Interviewer: Which surface does this nanobody cover on the pyocin activator protein PrtN from Xanthomonadaceae?

Designer: A patch of helices and loops, where aromatic side chains sit beside lysines and arginines. All structures and binding effects here are computed, not measured.

Interviewer: The target sequence is: MAAWVQRIPAMADQMPASPLLAAEHALVQRYGELMDSAALTEFFKFPHERALGRAASKDDFPVPVFRLAGRNGWFARTRDVAAWLTQLAPPSP

The starting nanobody is: QVQLQESGGGLVQAGGSLRLSCAASGRTDSVVNVGWFRQAPGKEREFVAAVNKLLRKLYYADSVKGRFTISRDNAKNTVFLQMNSLKPEDTAVYYCAGAYALIPTDDPEDYLYWGKGTQVTVSS

In silico complex, binder last:
């Protein structure tokens, strides 16, 4: 990067990470590396976990979901949810 | 909160067409899914079609694909259901409904706002 980019060297040094990286950091801070059914219900704004479960069991859920042995409910990697979220947000300036 | 009002129902011969309208008013910005359900006598309410405003996605029950088209008029805060090639089995009360979920949903339990319904009757 050219050092000239005006106030930009300071601005470039302080510019936020890519939208994906920023979204991932925020979601991991709130939910950790995995989101369980309760977290997915909250994030996707389902009225209750049963509604999340019905949606997650279908082939067209927008992020990969999976089961864990010995655990009830659906899980997703927080990074995959962040990737989906970034598709919806405009790029950061 | 959110009020939904259907219009456009009526009696039509098989093979005919109808266009339903759903006008939304109130705090509609947070309603992400707006769609149509129908209920025939003695049956459970079933999903017909909806739009997800966040993903800009239109989605349909298999039984109506190719015959029904959902669309929006953002300026008027209105959702339409164009019903073509109507069959007697399409006879039902049609309800407009709204849901907050960020992704498409065809489950009536996910829909928190409901219109009063409009009757569609398709004669043989």
């Amino acid at each position: 990067m050219a050092a000239w980019v005006q106030r930009i060297p300071a601005m470039a040094d302080q510019m936020p990470a890519s939208p994906l990286l920023a979204a991932e950091h925020a979601l991991v801070q709130r939910y950790g590396e995995l989101m369980d059914s309760a977290a997915l219900t909250e994030f996707f704004k389902f009225p209750h976990e049963r509604a999340l479960g019905r949606a997650a069991s279908k082939d067209d859920f927008p992020v990969p979901v999976f089961r864990l042995a010995g655990r009830n409910g659906w899980f997703a990697r927080t990074r995959d949810v962040a990737a989906w979220l970034t598709q919806l947000a405009p790029p950061s300036p | 909160q959110v009020q939904l009002q259907e219009s456009g129902g009526g009696l039509v011969q098989a093979g005919g067409s109808l266009r339903l309208s759903c006008a939304a008013s109130g705090r509609t910005d947070s309603v992400v899914n707006v769609g149509w359900f129908r209920q025939a006598p003695g049956k459970e309410r079933e999903f017909v079609a909806a739009v997800n405003k966040l993903l800009r996605k239109l989605y349909y029950a298999d039984s109506v694909k190719g015959r029904f088209t959902i669309s929006r008029d953002n300026a008027k805060n209105t959702v339409f259901l164009q019903m073509n090639s109507l069959k007697p089995e399409d006879t039902a009360v049609y309800y407009c409904a709204g849901a907050y979920a960020l992704i498409p949903t065809d489950d009536p339990e996910d829909y928190l706002y409901w219109g009063k319904g409009t009757q569609v009757t398709v004669s043989s």

Numbering runs sequentially along each chain, not by an antibody scheme. What touches what?

Designer: The binder's CDR3 residues A101, L102 and I103 lie against the target's F44, K45, F46, F61, P62 and W84. Its D106, D107 and E109 form salt bridges with target K58, R54 and R50, respectively. In CDR2, L54 meets target L88 and L55 meets target W84. Each mutant is compared with the template, the best design so far.

Interviewer: What does D107V do to the binder?

Designer: It removes the aspartate paired with target R54. The swap is computed to be favorable, and this mutant becomes the template. Valine rests against R54, so nonpolar contact with the arginine can apparently replace that salt bridge.

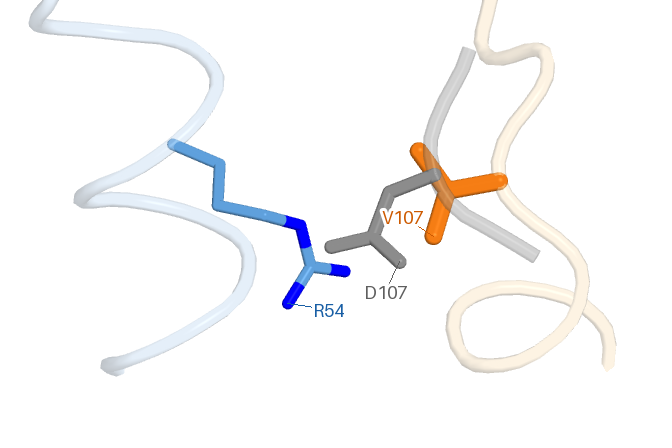
D107V beside target R54, with the old side chain gray, the new one orange and target residues blue. In every panel, a dashed line is a polar contact in that particular model; the description keeps to bonds found in a majority of the models.

Interviewer: And L102N?

Designer: L102 lies against target F44, K45 and W84, with a backbone hydrogen bond to F44. The mutant underperforms badly in silico and has no reliable docked position. A polar amide probably suits those aromatic neighbors poorly.

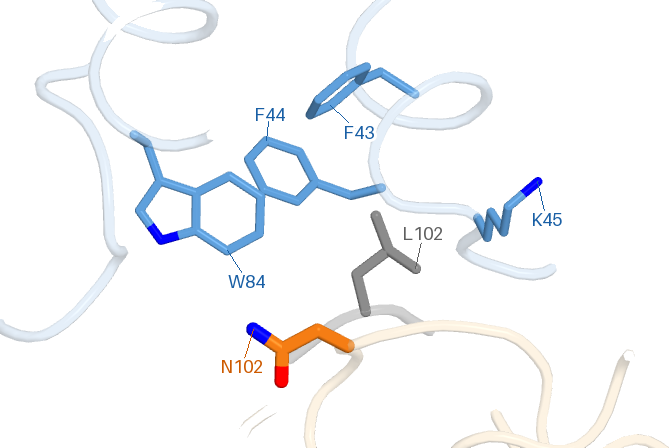
L102N overlaid on the template's pose, with target F43, F44, K45 and W84.

Interviewer: What about R56I, in CDR2?

Designer: R56 touches target P91. The swap is computed to be about neutral, so the template stays. Isoleucine makes no lasting contact, which suggests the arginine contributes little.

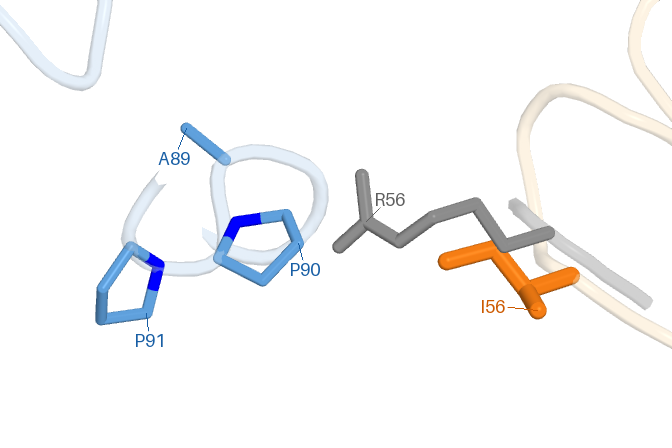
R56I with target A89, P90 and P91.

Interviewer: How does A101W fare?

Designer: A101 sits against target F46 and hydrogen-bonds to K45 through the backbone. Tryptophan is computed to be strongly unfavorable, with no trustworthy pose. There may be little room where the two backbones meet.

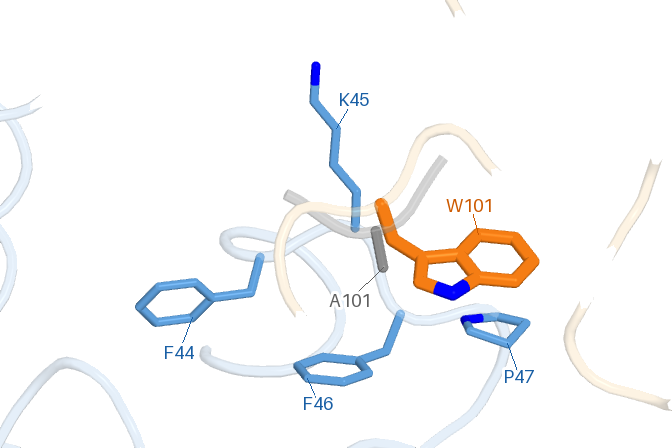
A101W with target F44, K45, F46 and P47.

Interviewer: And L55S/A101E?

Designer: L55 only grazes target W84 and L88, while A101 has those K45 and F46 contacts. Together the swaps underperform heavily in silico, and the binder's placement becomes uncertain. Glutamate could crowd the site as tryptophan may, but the serine's share is unknown.

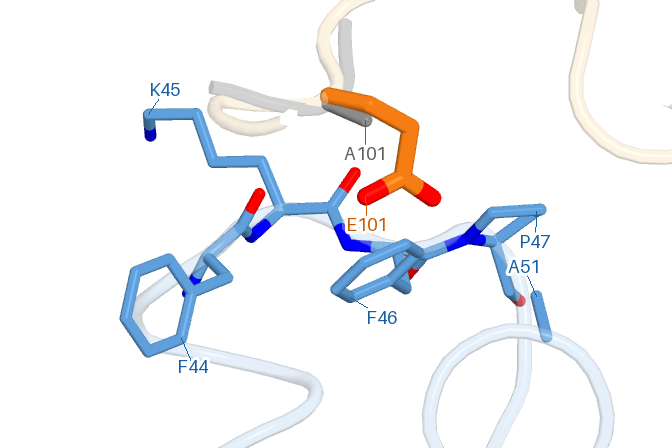
A101E overlaid on the template's pose, with target F44, K45, F46, P47 and A51.

Interviewer: What happens with I103Y?

Designer: I103 nestles among target F44, F46, F61, P62 and W84. The computed effect is very unfavorable, and no convincing complex emerges. Tyrosine is plausibly too large for this hydrophobic pocket.

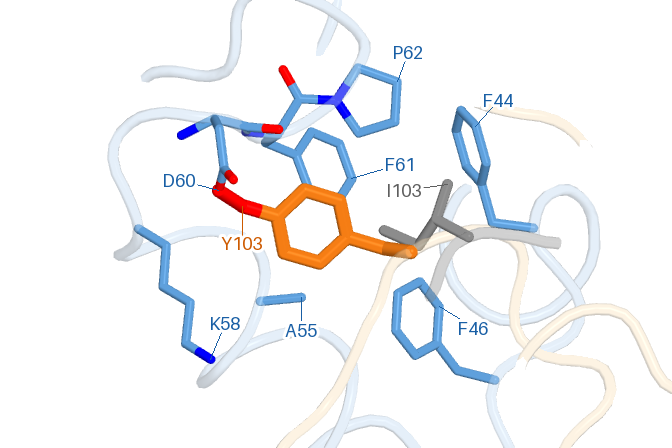
I103Y with target F44, F46, A55, K58, D60, F61 and P62.

Interviewer: What about V107Q?

Designer: The template's valine leans on target R54. This mutant underperforms by a wide margin in silico. Yet glutamine still lies against R54, and binder E109 gains a salt bridge to that arginine. The contacts don't explain the drop.

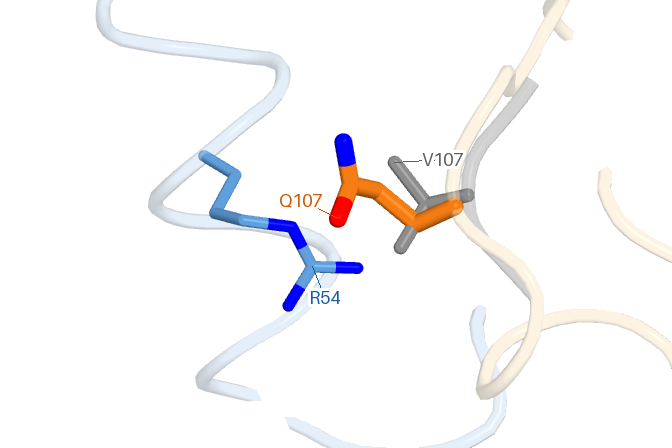
V107Q beside target R54.

Interviewer: And L102I?

Designer: This replaces the leucine against target F44, K45 and W84 with its isomer. It is computed to be sharply unfavorable, leaving no dependable pose. Hydrophobicity alone seems insufficient: branching next to the backbone may spoil the fit or the hydrogen bond to F44.

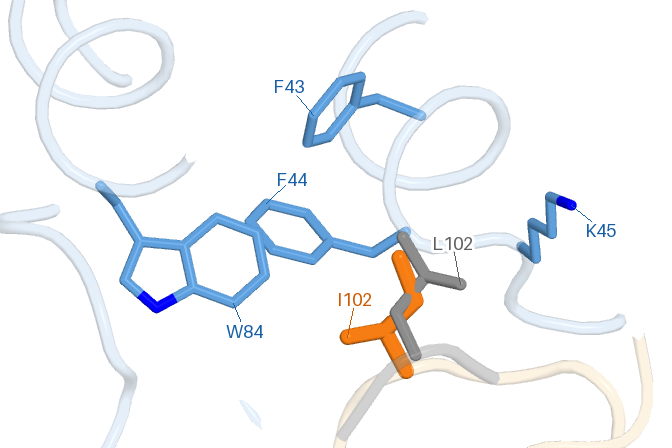
L102I with target F43, F44, K45 and W84.

Interviewer: What does I103S give?

Designer: It changes the isoleucine in the target's aromatic pocket. In silico the mutant underperforms severely, without a settled binding position. Small, polar serine would probably leave the pocket underfilled.

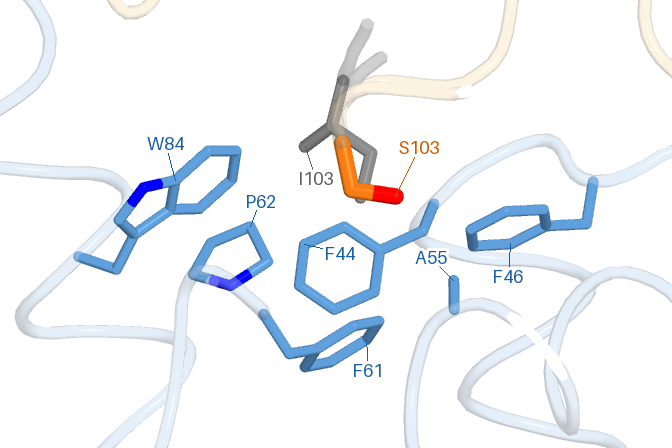
I103S with target F44, F46, A55, F61, P62 and W84.

Interviewer: How about L102E/V107Q?

Designer: The leucine contacts target F44, K45 and W84, and the valine contacts R54. The pair is computed to be highly unfavorable and cannot be placed reliably. A charge among aromatic rings is probably costly, but V107Q does badly alone, so the glutamate's effect is unclear.

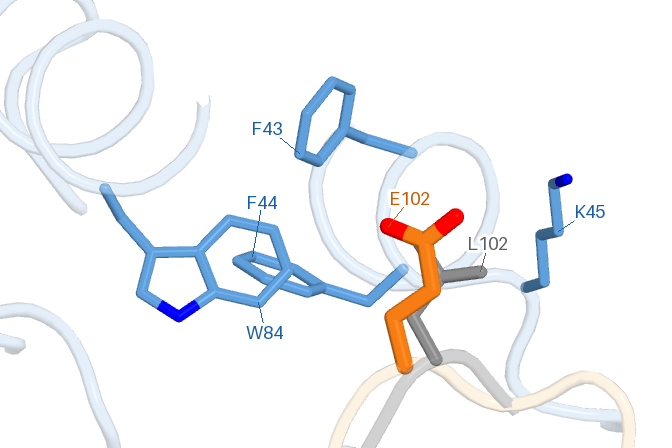
L102E with target F43, F44, K45 and W84.

Interviewer: And I103M/V107K?

Designer: These replace the pocket isoleucine and the valine on target R54. The mutant greatly underperforms in silico, with its docking unresolved. Methionine may fit differently and lysine may repel R54; either could be responsible.

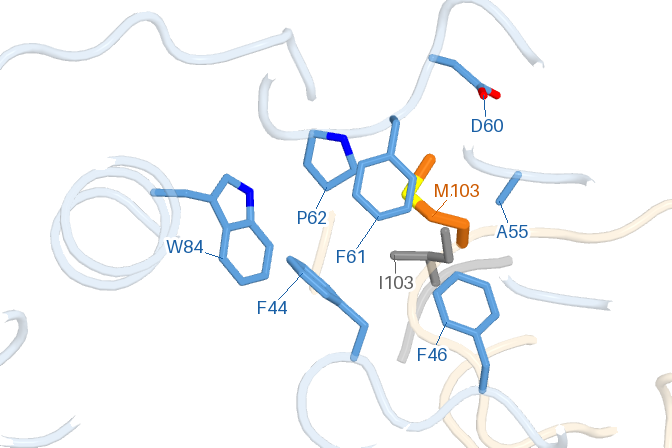
I103M with target F44, F46, A55, D60, F61, P62 and W84.

Interviewer: What comes of I103T/E109P?

Designer: I103 fills the pocket, while in this template E109 just brushes target P47. The combination is computed to be very unfavorable and yields no credible pose. Threonine keeps the branching but is smaller and more polar, and proline could distort CDR3. Their effects can't be separated.

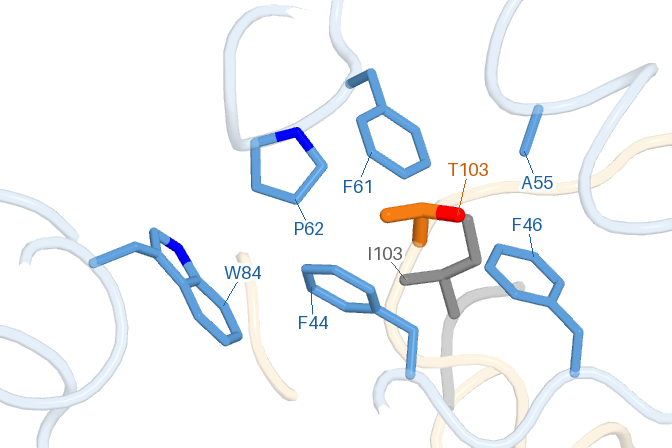
I103T with target F44, F46, A55, F61, P62 and W84.

Interviewer: What about Y100N/V107E?

Designer: Y100 lightly touches target F44 and K45, and V107 rests on R54. This mutant outperforms the template in silico and takes its place. N100 keeps the light contacts, E107 lies against R54, and binder E109 gains a salt bridge to R54. Extra negative charge may suit this basic patch, although aspartate at 107 did less well than valine. The new bridge also appears with V107Q, so it can't be the whole explanation, and neither swap earns the credit alone.

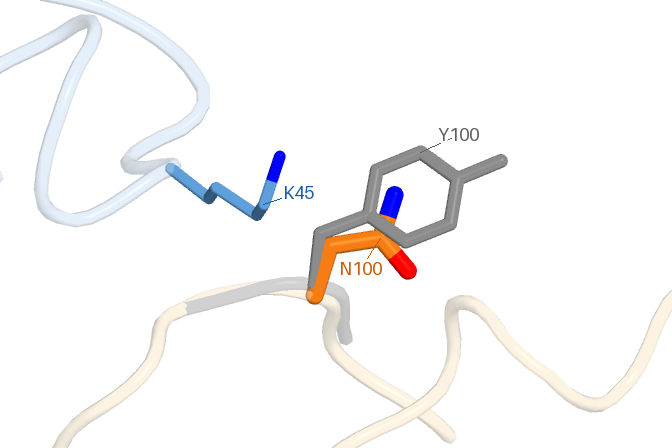
Y100N beside target K45.

Interviewer: And L112Y?

Designer: L112 makes glancing contact with target P47. The swap is computed to be unfavorable, so leucine stays. Tyrosine holds no steady target contact. So slight a lost contact hardly explains the result, though the ring might disturb the loop.

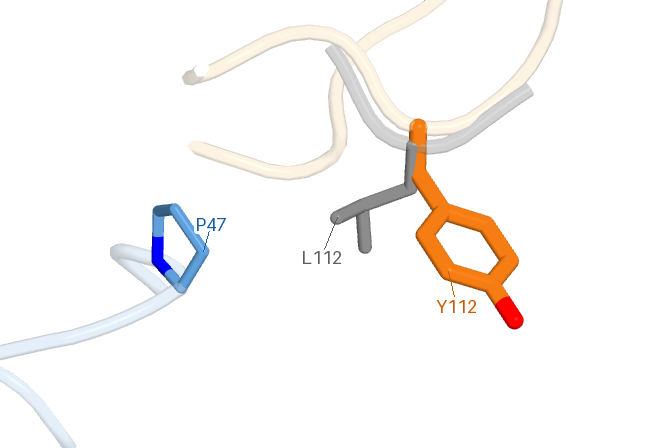
L112Y beside target P47.

Interviewer: How does I103M/E109Y compare?

Designer: I103 occupies the pocket, and E109 now forms salt bridges with target R50 and R54. The mutant underperforms substantially in silico. Methionine keeps F44, F46 and P62 but loses F61 and W84, while tyrosine gives up both bridges and merely skims target P47 and H48. Both losses could matter.

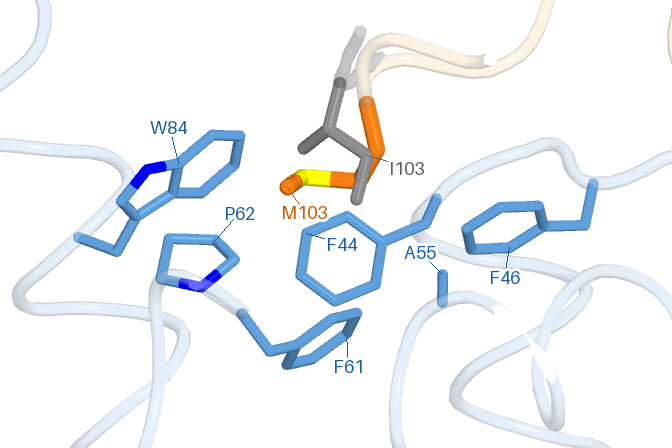
I103M with target F44, F46, A55, F61, P62 and W84.

Interviewer: And R56F/I103M?

Designer: Here R56 grazes target A89 and P90, and I103 has its usual pocket contacts. The pair is computed to be strongly unfavorable. Phenylalanine grazes the same residues, while methionine again loses F61 and W84. Since R56I changed little, poorer pocket filling is the likelier cause, though no mutant isolates I103M.

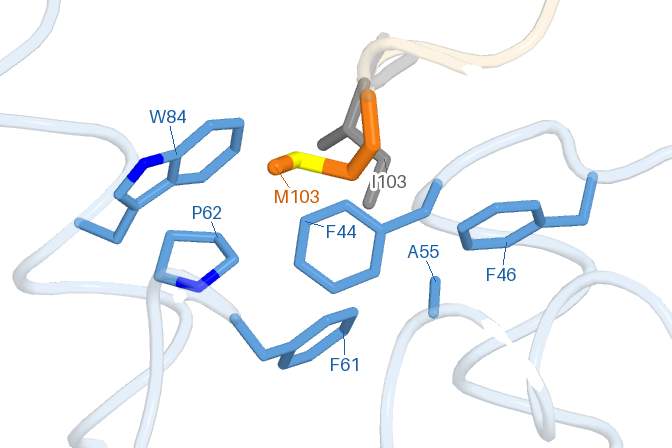
I103M with target F44, F46, A55, F61, P62 and W84 around it.

Interviewer: Which design is best overall?

Designer: The one carrying Y100N/D107E relative to the start, reached by way of V107. It far outperforms the starting nanobody in silico, and its predicted interface is moderately confident.

Its sequence is: QVQLQESGGGLVQAGGSLRLSCAASGRTDSVVNVGWFRQAPGKEREFVAAVNKLLRKLYYADSVKGRFTISRDNAKNTVFLQMNSLKPEDTAVYYCAGANALIPTDEPEDYLYWGKGTQVTVSS

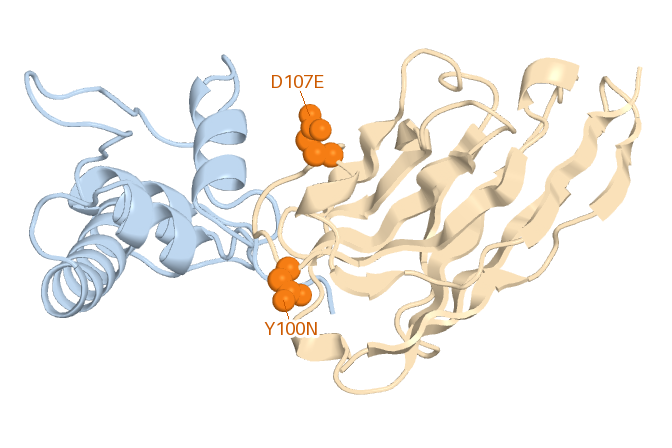
The whole final complex, with the target pale blue, the binder pale orange and side chains that differ from the start as orange spheres.

Interviewer: So what does this target want from a binder?

Designer: The predictions favor a closely fitted hydrophobic stretch of CDR3. That means a small alanine at 101 against target F46, leucine at 102 against F44, K45 and W84, and isoleucine at 103 in the aromatic pocket. The backbones of 101 and 102 hydrogen-bond to target K45 and F44, and CDR2's L54 adds contact with target L88.

Beside that core, they favor acidic residues facing the basic ones: binder D106 pairs with K58, E109 with R50 and R54, and D110 with R54. Position 107 does well with valine, or with glutamate alongside N100, but poorly with glutamine. Position 56 tolerates isoleucine.

The predictions argue against bulk at 101, polarity or altered branching at 102, larger or smaller polar residues at 103, and tyrosine at 112. Methionine at 103 and replacing E109 also look risky, though that evidence comes only from paired swaps.